# Substitutions in a minibinder against a bacterial nucleotidyltransferase domain protein

The target is a bacterial nucleotidyltransferase domain-containing protein.

Target sequence: MSNALYQNSETYLKRLLKDRLPTGSRFFLFGSRAQGTAGFAADIDIGIWPQEPLNDTTLSDLQEIIEDSFVPYHVDLVDFSKISNHFKQQSLKKIIPWN

Starting minibinder: MIKRSEVKREIFKLARKYEENPEKQRKAAEVMVSLILESDVSPEVRENAEELRAARGDSELRYRFEKLLVALFNDPRNVEIMEIILEKLEEIEQ

The two are predicted to dock like this:
């Protein structure tokens, strides 16, 4: 398992989201990494729950920034205000708050 | 022309395979270090390559390999050396 690369990636992503998301937005880790079942190259699944709807380009702009960064993992940014209740229920069973 | 993000991801995919096989990781490290030390790279990249060359044992090899990857991926100016590395690593995978 790659601890240094993941830890650096996580630190970077937390700061990026804090700087770029609207004030009051919640963001958190979910999926296999939050559940403790992740393999060493697992995706980084990040849930975002804004107070007001995000601009149409907010997530795509963040993805572009992440792709240009040193982060090598596939990062999945999910707007939890827009997903089905079934997906929420599955995902929210175990999360790790990032703010 | 390959985007930097694609080259980064392809190198990362190969690096993941190497973590399961220390002999392959050592060979890949030797190839990468040789290519980097022959190139005009930043002091940070060069220093990490030298530390990787000096690594002993599988645990230190893995740690230094990861540190070199971070240094390579952290600077957009490294795209050319990254492309050369990727091509060479793909050759030894055949």
């Amino acid at each position: 398992m790659s601890n240094a690369l993941y830890q650096n990636s996580e630190t970077y992503l937390k700061r990026l989201l804090k700087d770029r998301l609207p004030t009051g937005s919640r963001f958190f880790l979910f999926g296999s990494r939050a559940q403790g079942t992740a393999g060493f190259a697992a995706d980084i699944d990040i849930g975002i729950w804004p107070q007001e709807p995000l601009n149409d380009t907010t997530l795509s702009d963040l993805q572009e920034i992440i792709e240009d960064s040193f982060v090598p993992y596939h990062v999945d940014l999910v707007d939890f205000s827009k997903i089905s209740n079934h997906f929420k229920q599955q995902s929210l069973k175990k999360i790790i708050p990032w703010n | 022309m390959i985007k930097r993000s694609e080259v980064k991801r392809e190198i990362f995919k190969l690096a993941r395979k190497y973590e399961e096989n220390p002999e392959k990781q050592r060979k890949a490290a030797e190839v990468m270090v040789s290519l980097i030390l022959e190139s005009d790279v930043s002091p940070e990249v060069r220093e990490n390559a030298e530390e990787l060359r000096a690594a002993r044992g599988d645990s230190e090899l893995r740690y230094r390999f990861e540190k070199l990857l971070v240094a390579l991926f952290n600077d957009p100016r490294n795209v050319e050396i990254m492309e050369i590395i990727l091509e060479k690593l793909e050759e030894i995978e055949q």

All structures and binding outcomes here are computed predictions, and none has been tested by experiment.

## Trial 1: E20→Q

E20→Q, in the binder's first helix, leaves predicted affinity about level. The substitution removes a negative charge while keeping the side chain's size. Neither version settles reliably on the target, so there are no dependable contacts to compare, and the starting design remains the running best.

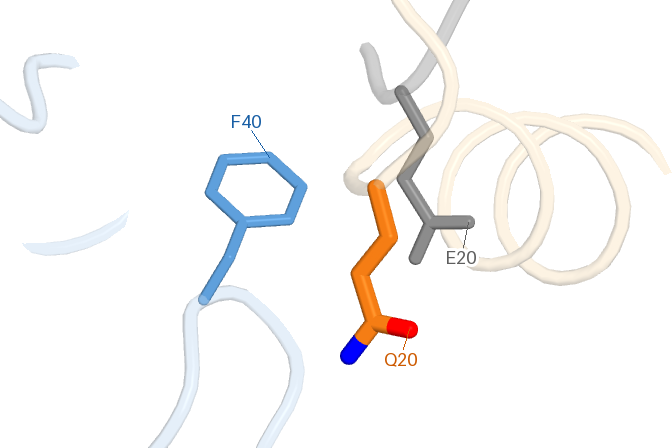
E20→Q near target F40, with the old side chain in gray, the new one in orange and the target in blue. The close-ups each come from a single predicted structure, whose polar contacts are dashed; only those that persist from model to model count as bonds in the text.

## Trial 2: K88→R

Computed binding is essentially unchanged by K88→R, in the binder's fifth helix. One long, positive side chain replaces another, and the binder's placement stays uncertain. K88 is kept.

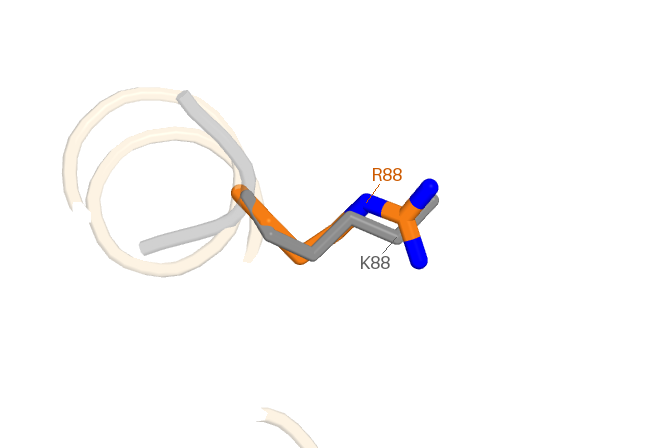
K88→R, with no target residue close enough to draw.

## Trial 3: K8→Y

K8→Y, in helix 1, is predicted to be harmless but brings no gain. Trading a flexible, charged chain for an aromatic ring still yields no well-defined complex, and the lysine stays.

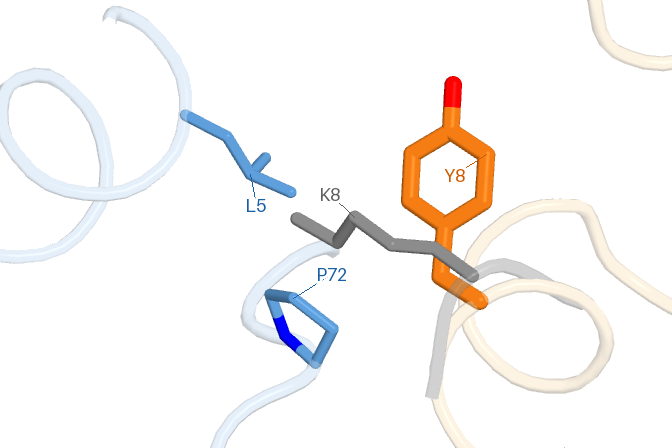
K8→Y with target L5 and P72, the old binder laid onto the new pose.

## Trial 4: Y63→R

With Y63→R, in helix 4, the modelled interaction is about as strong as before. This substitution goes the other way, from aromatic to charged, and it too leaves the binding position unresolved. It is not adopted.

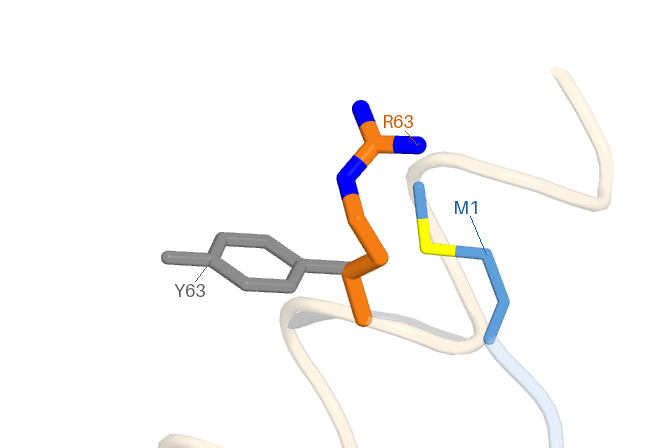
Y63→R with target M1, the old binder laid onto the new pose.

## Trial 5: R9→L

R9→L makes a poorer predicted binder. Helix 1 loses a positive charge and gains a hydrophobic side chain, but with neither design reliably docked, contacts cannot explain the decline. R9 stays.

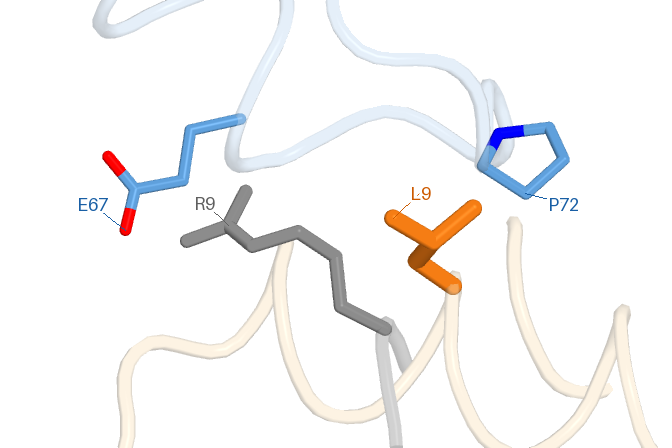
R9→L with target E67 and P72.

## Trial 6: F73→K

Predicted affinity falls with F73→K, in helix 4. Lysine may give up a useful hydrophobic surface, although the complex is too uncertain to confirm this. The starting design is still the running best.

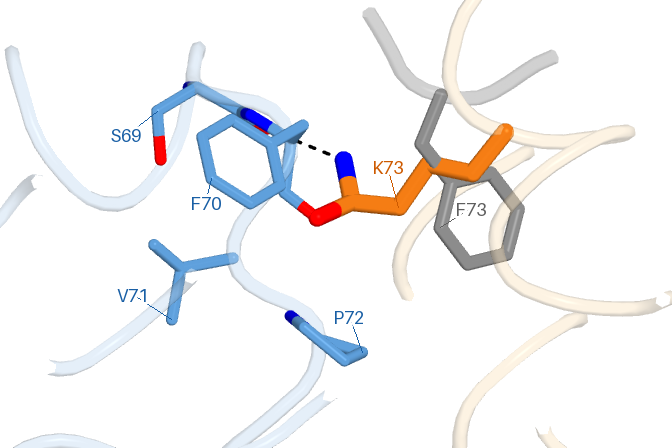
F73→K with target S69, F70, V71 and P72.

## Trial 7: R16→E

R16→E, in helix 1, sends computed binding sharply up. The binder now takes a defined position, with E16 resting against F40 and A41 in a target loop. Glutamate is shorter than arginine and opposite in charge, and either difference could help it fit beside this loop. This design becomes the running best.

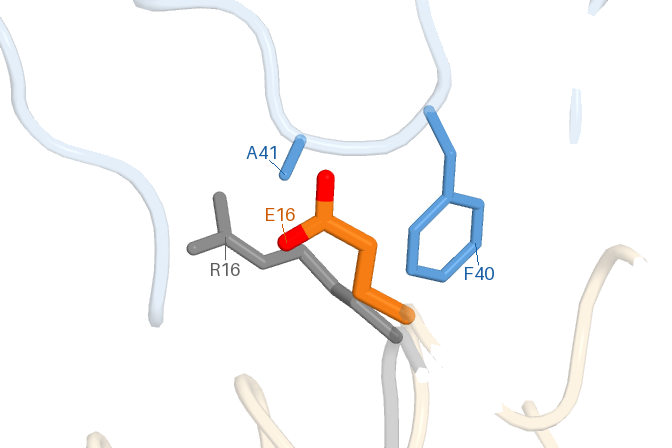
R16→E with target F40 and A41.

## Trial 8: E16→T

E16→T leaves the modelled interaction much as it is. Threonine lies against target F40 and A41, just as glutamate does. A negative charge therefore seems unnecessary here, and the previous gain may owe more to replacing arginine with a smaller polar residue. E16 is retained.

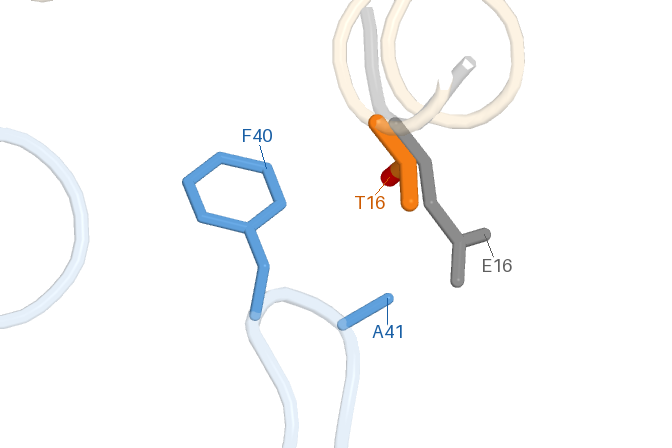
E16→T with target F40 and A41.

## Trial 9: N74→Q

N74→Q, in helix 4, is predicted to be harmless. Both amides touch target F70, and the extra methylene of glutamine brings no new partner. The running best keeps N74.

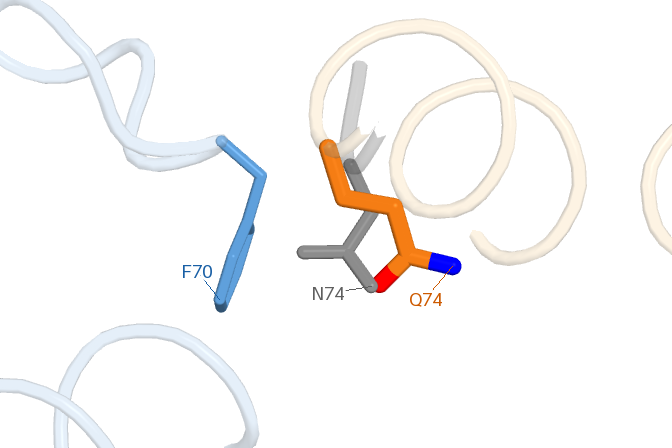
N74→Q with target F70.

## Trial 10: E16→M

Predicted affinity falls steeply with E16→M. Methionine keeps the contact with target A41 but loses F40, and on helix 4 the binder's E66 parts from target L5.

A hydrophobic residue might seem a natural partner for phenylalanine, yet glutamate and threonine both fare much better. Taken with arginine, these results suggest that the site prefers a modestly sized side chain bearing a polar oxygen. The substitution is discarded.

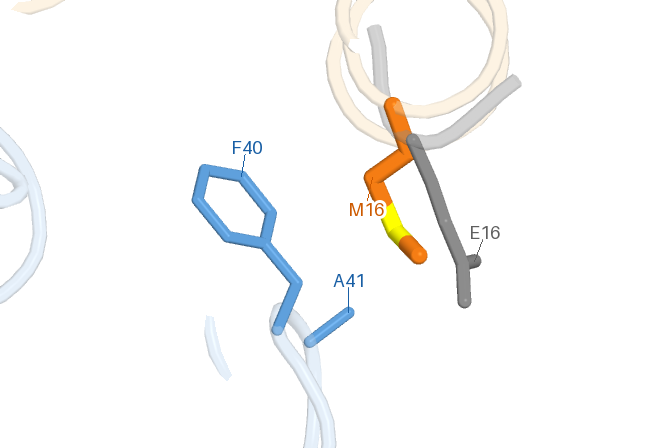
E16→M with target F40 and A41.

## Trial 11: V70→M

The modelled interaction gets stronger with V70→M, in helix 4. Methionine meets the same target residues as valine, namely L5, N8 and F70, while the binder's K8 loses its contact with target F70.

With no new partners to account for the gain, a better fit is the likely reason. A longer, flexible side chain may fill this largely hydrophobic patch more fully, and methionine also favors a helix more than valine does. M70 joins E16 in the running best.

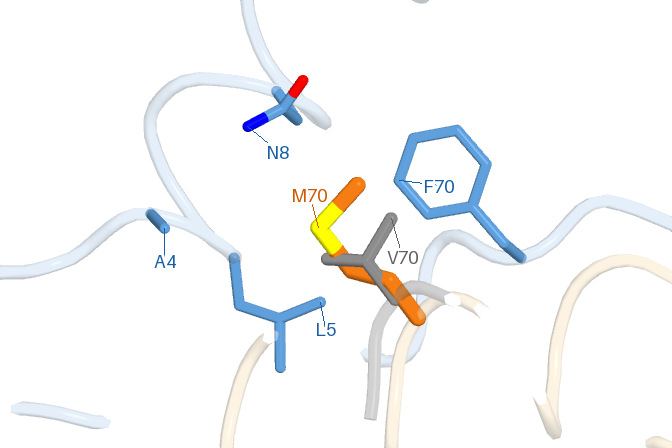
V70→M with target A4, L5, N8 and F70.

## Trial 12: N74→A

N74→A makes little difference to computed binding. Alanine only grazes target F70, against which asparagine rests. Since glutamine is tolerated too, this contact probably contributes little. N74 stays.

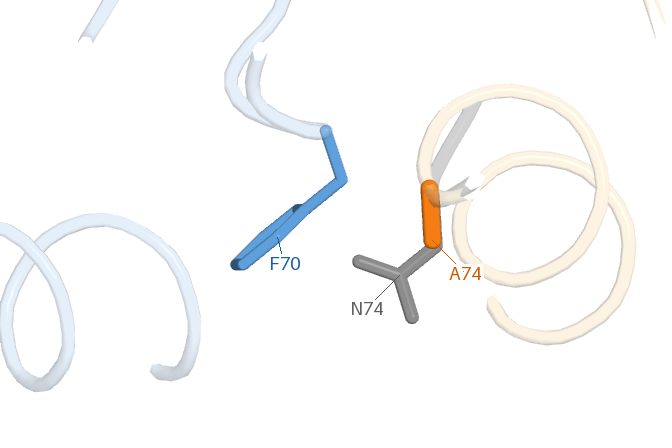
N74→A with target F70.

## Trial 13: R9→Y

R9→Y, in helix 1, is predicted to be very harmful. Arginine has no consistent partner on the target, whereas tyrosine reaches target H74, and the binder's R4 gains a hydrogen bond to the backbone of target E67. However, binder E16 loses target A41, binder Y63 loses target A4, and binder E66 loses target N3.

The ring may shift the binder, gaining a local contact at the expense of both helices. Leucine also does worse than arginine, so the charge or polarity of R9 may matter even without direct contact. R9 is kept.

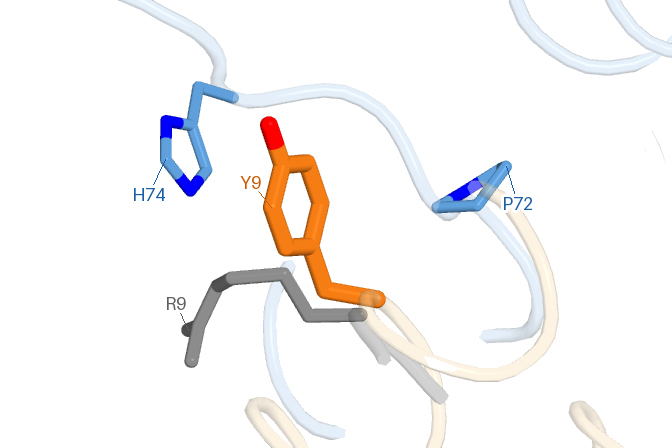
R9→Y with target P72 and H74.

## Trial 14: F12→T

Predicted affinity holds roughly steady with F12→T, in helix 1. Phenylalanine spans target L5, F40, A41, P72 and Y73, and threonine keeps only L5, P72 and Y73. The binder's E16 gains hydrogen bonds to target N3, Y73 and the backbone of A41.

Meanwhile, binder R4 loses its hydrogen bond to the backbone of target D68, binder S5 leaves target E67, and binder K8 no longer rests on target V71. The gains and losses appear to cancel, and the running best is unchanged.

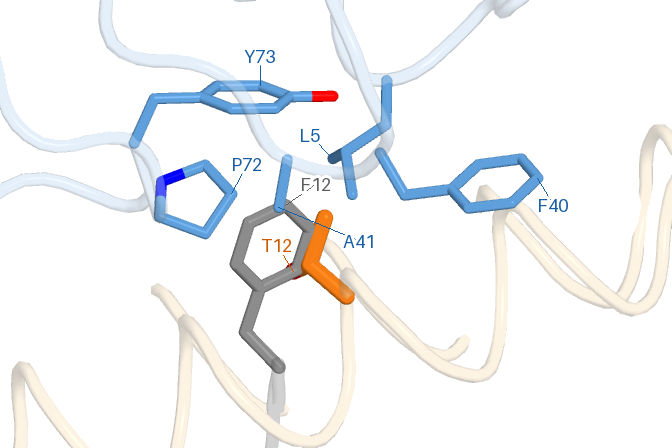
F12→T with target L5, F40, A41, P72 and Y73.

## Trial 15: S59→E

S59→E, in helix 4, is neutral for computed binding. Neither side chain engages the target consistently. The binder's E66 loses its contact with target N3, at no evident cost. S59 remains.

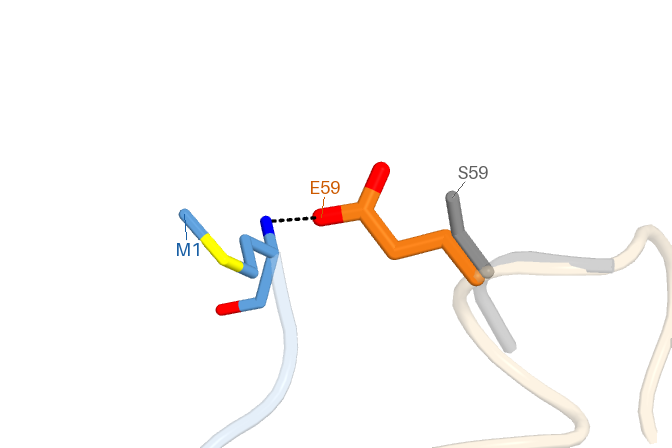
S59→E with target M1.

## Trial 16: F12→V

F12→V gives a better predicted binder. Valine lets go of target L5 but keeps F40, A41, P72 and Y73. The binder's A15 now reaches target F40, and its E16 hydrogen-bonds to the backbone of target F40 and A41, although binder K8 stops resting on target V71.

Both small replacements for phenylalanine bring new hydrogen bonds from E16, suggesting that the ring holds helix 1 away from the loop. Valine resembles threonine in shape but has a methyl in place of the hydroxyl. That may be why it retains target F40 and A41 and turns the extra room into a net gain. V12 enters the running best.

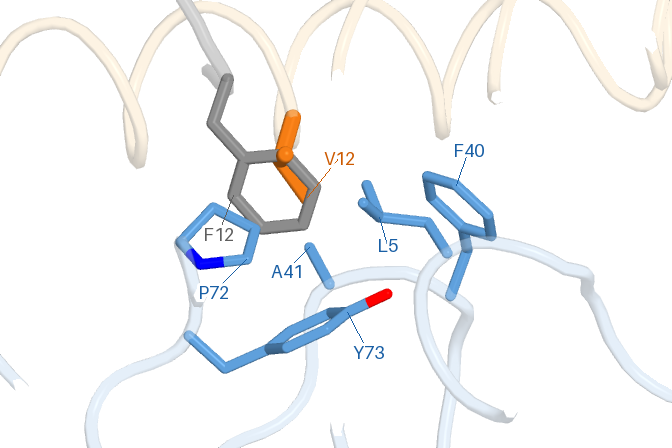
F12→V with target L5, F40, A41, P72 and Y73.

## The final design

The best design overall carries R16→E, V70→M and F12→V. It is a far better predicted binder than the start, and its interface is modelled with confidence.

Final sequence: MIKRSEVKREIVKLAEKYEENPEKQRKAAEVMVSLILESDVSPEVRENAEELRAARGDSELRYRFEKLLMALFNDPRNVEIMEIILEKLEEIEQ

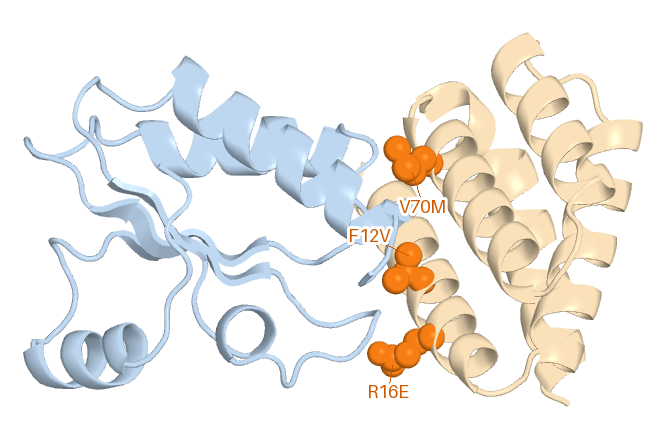
The final complex, with the target in pale blue, the binder in pale orange and the side chains that differ from the start as orange spheres.

## What this target wants from a binder

The predictions favor a pair of helices that covers the target's exposed hydrophobic residues and hydrogen-bonds to its backbone.

On binder helix 1, they favor a small hydrophobic residue at position 12, against target F40, A41, P72 and Y73. Position 16 suits a modestly sized polar residue: threonine serves when tested, and the final glutamate bonds to the backbone of target F40 and A41. Binder A15 and E19 also flank target F40. Positive side chains anchor the start of the helix, with R4 bonding to the backbone of target D68, and K8 to that of target E67, S69 and V71.

On helix 4, the predictions favor methionine over valine at position 70, against target L5, N8 and F70. Binder F73 covers target F70 and P72, while binder E66 bonds to the backbone of target A4 and L5. Binder R62 and Y63 touch target F40 and A4 respectively, and position 74 tolerates asparagine, glutamine or alanine.

The choices predicted to be harmful are arginine or methionine at binder position 16, leucine or tyrosine at 9, and lysine at 73, though leucine and lysine are tested only in an uncertain complex. Bulk alone does not raise predicted affinity, and a side chain is best judged by its effect on the whole interface.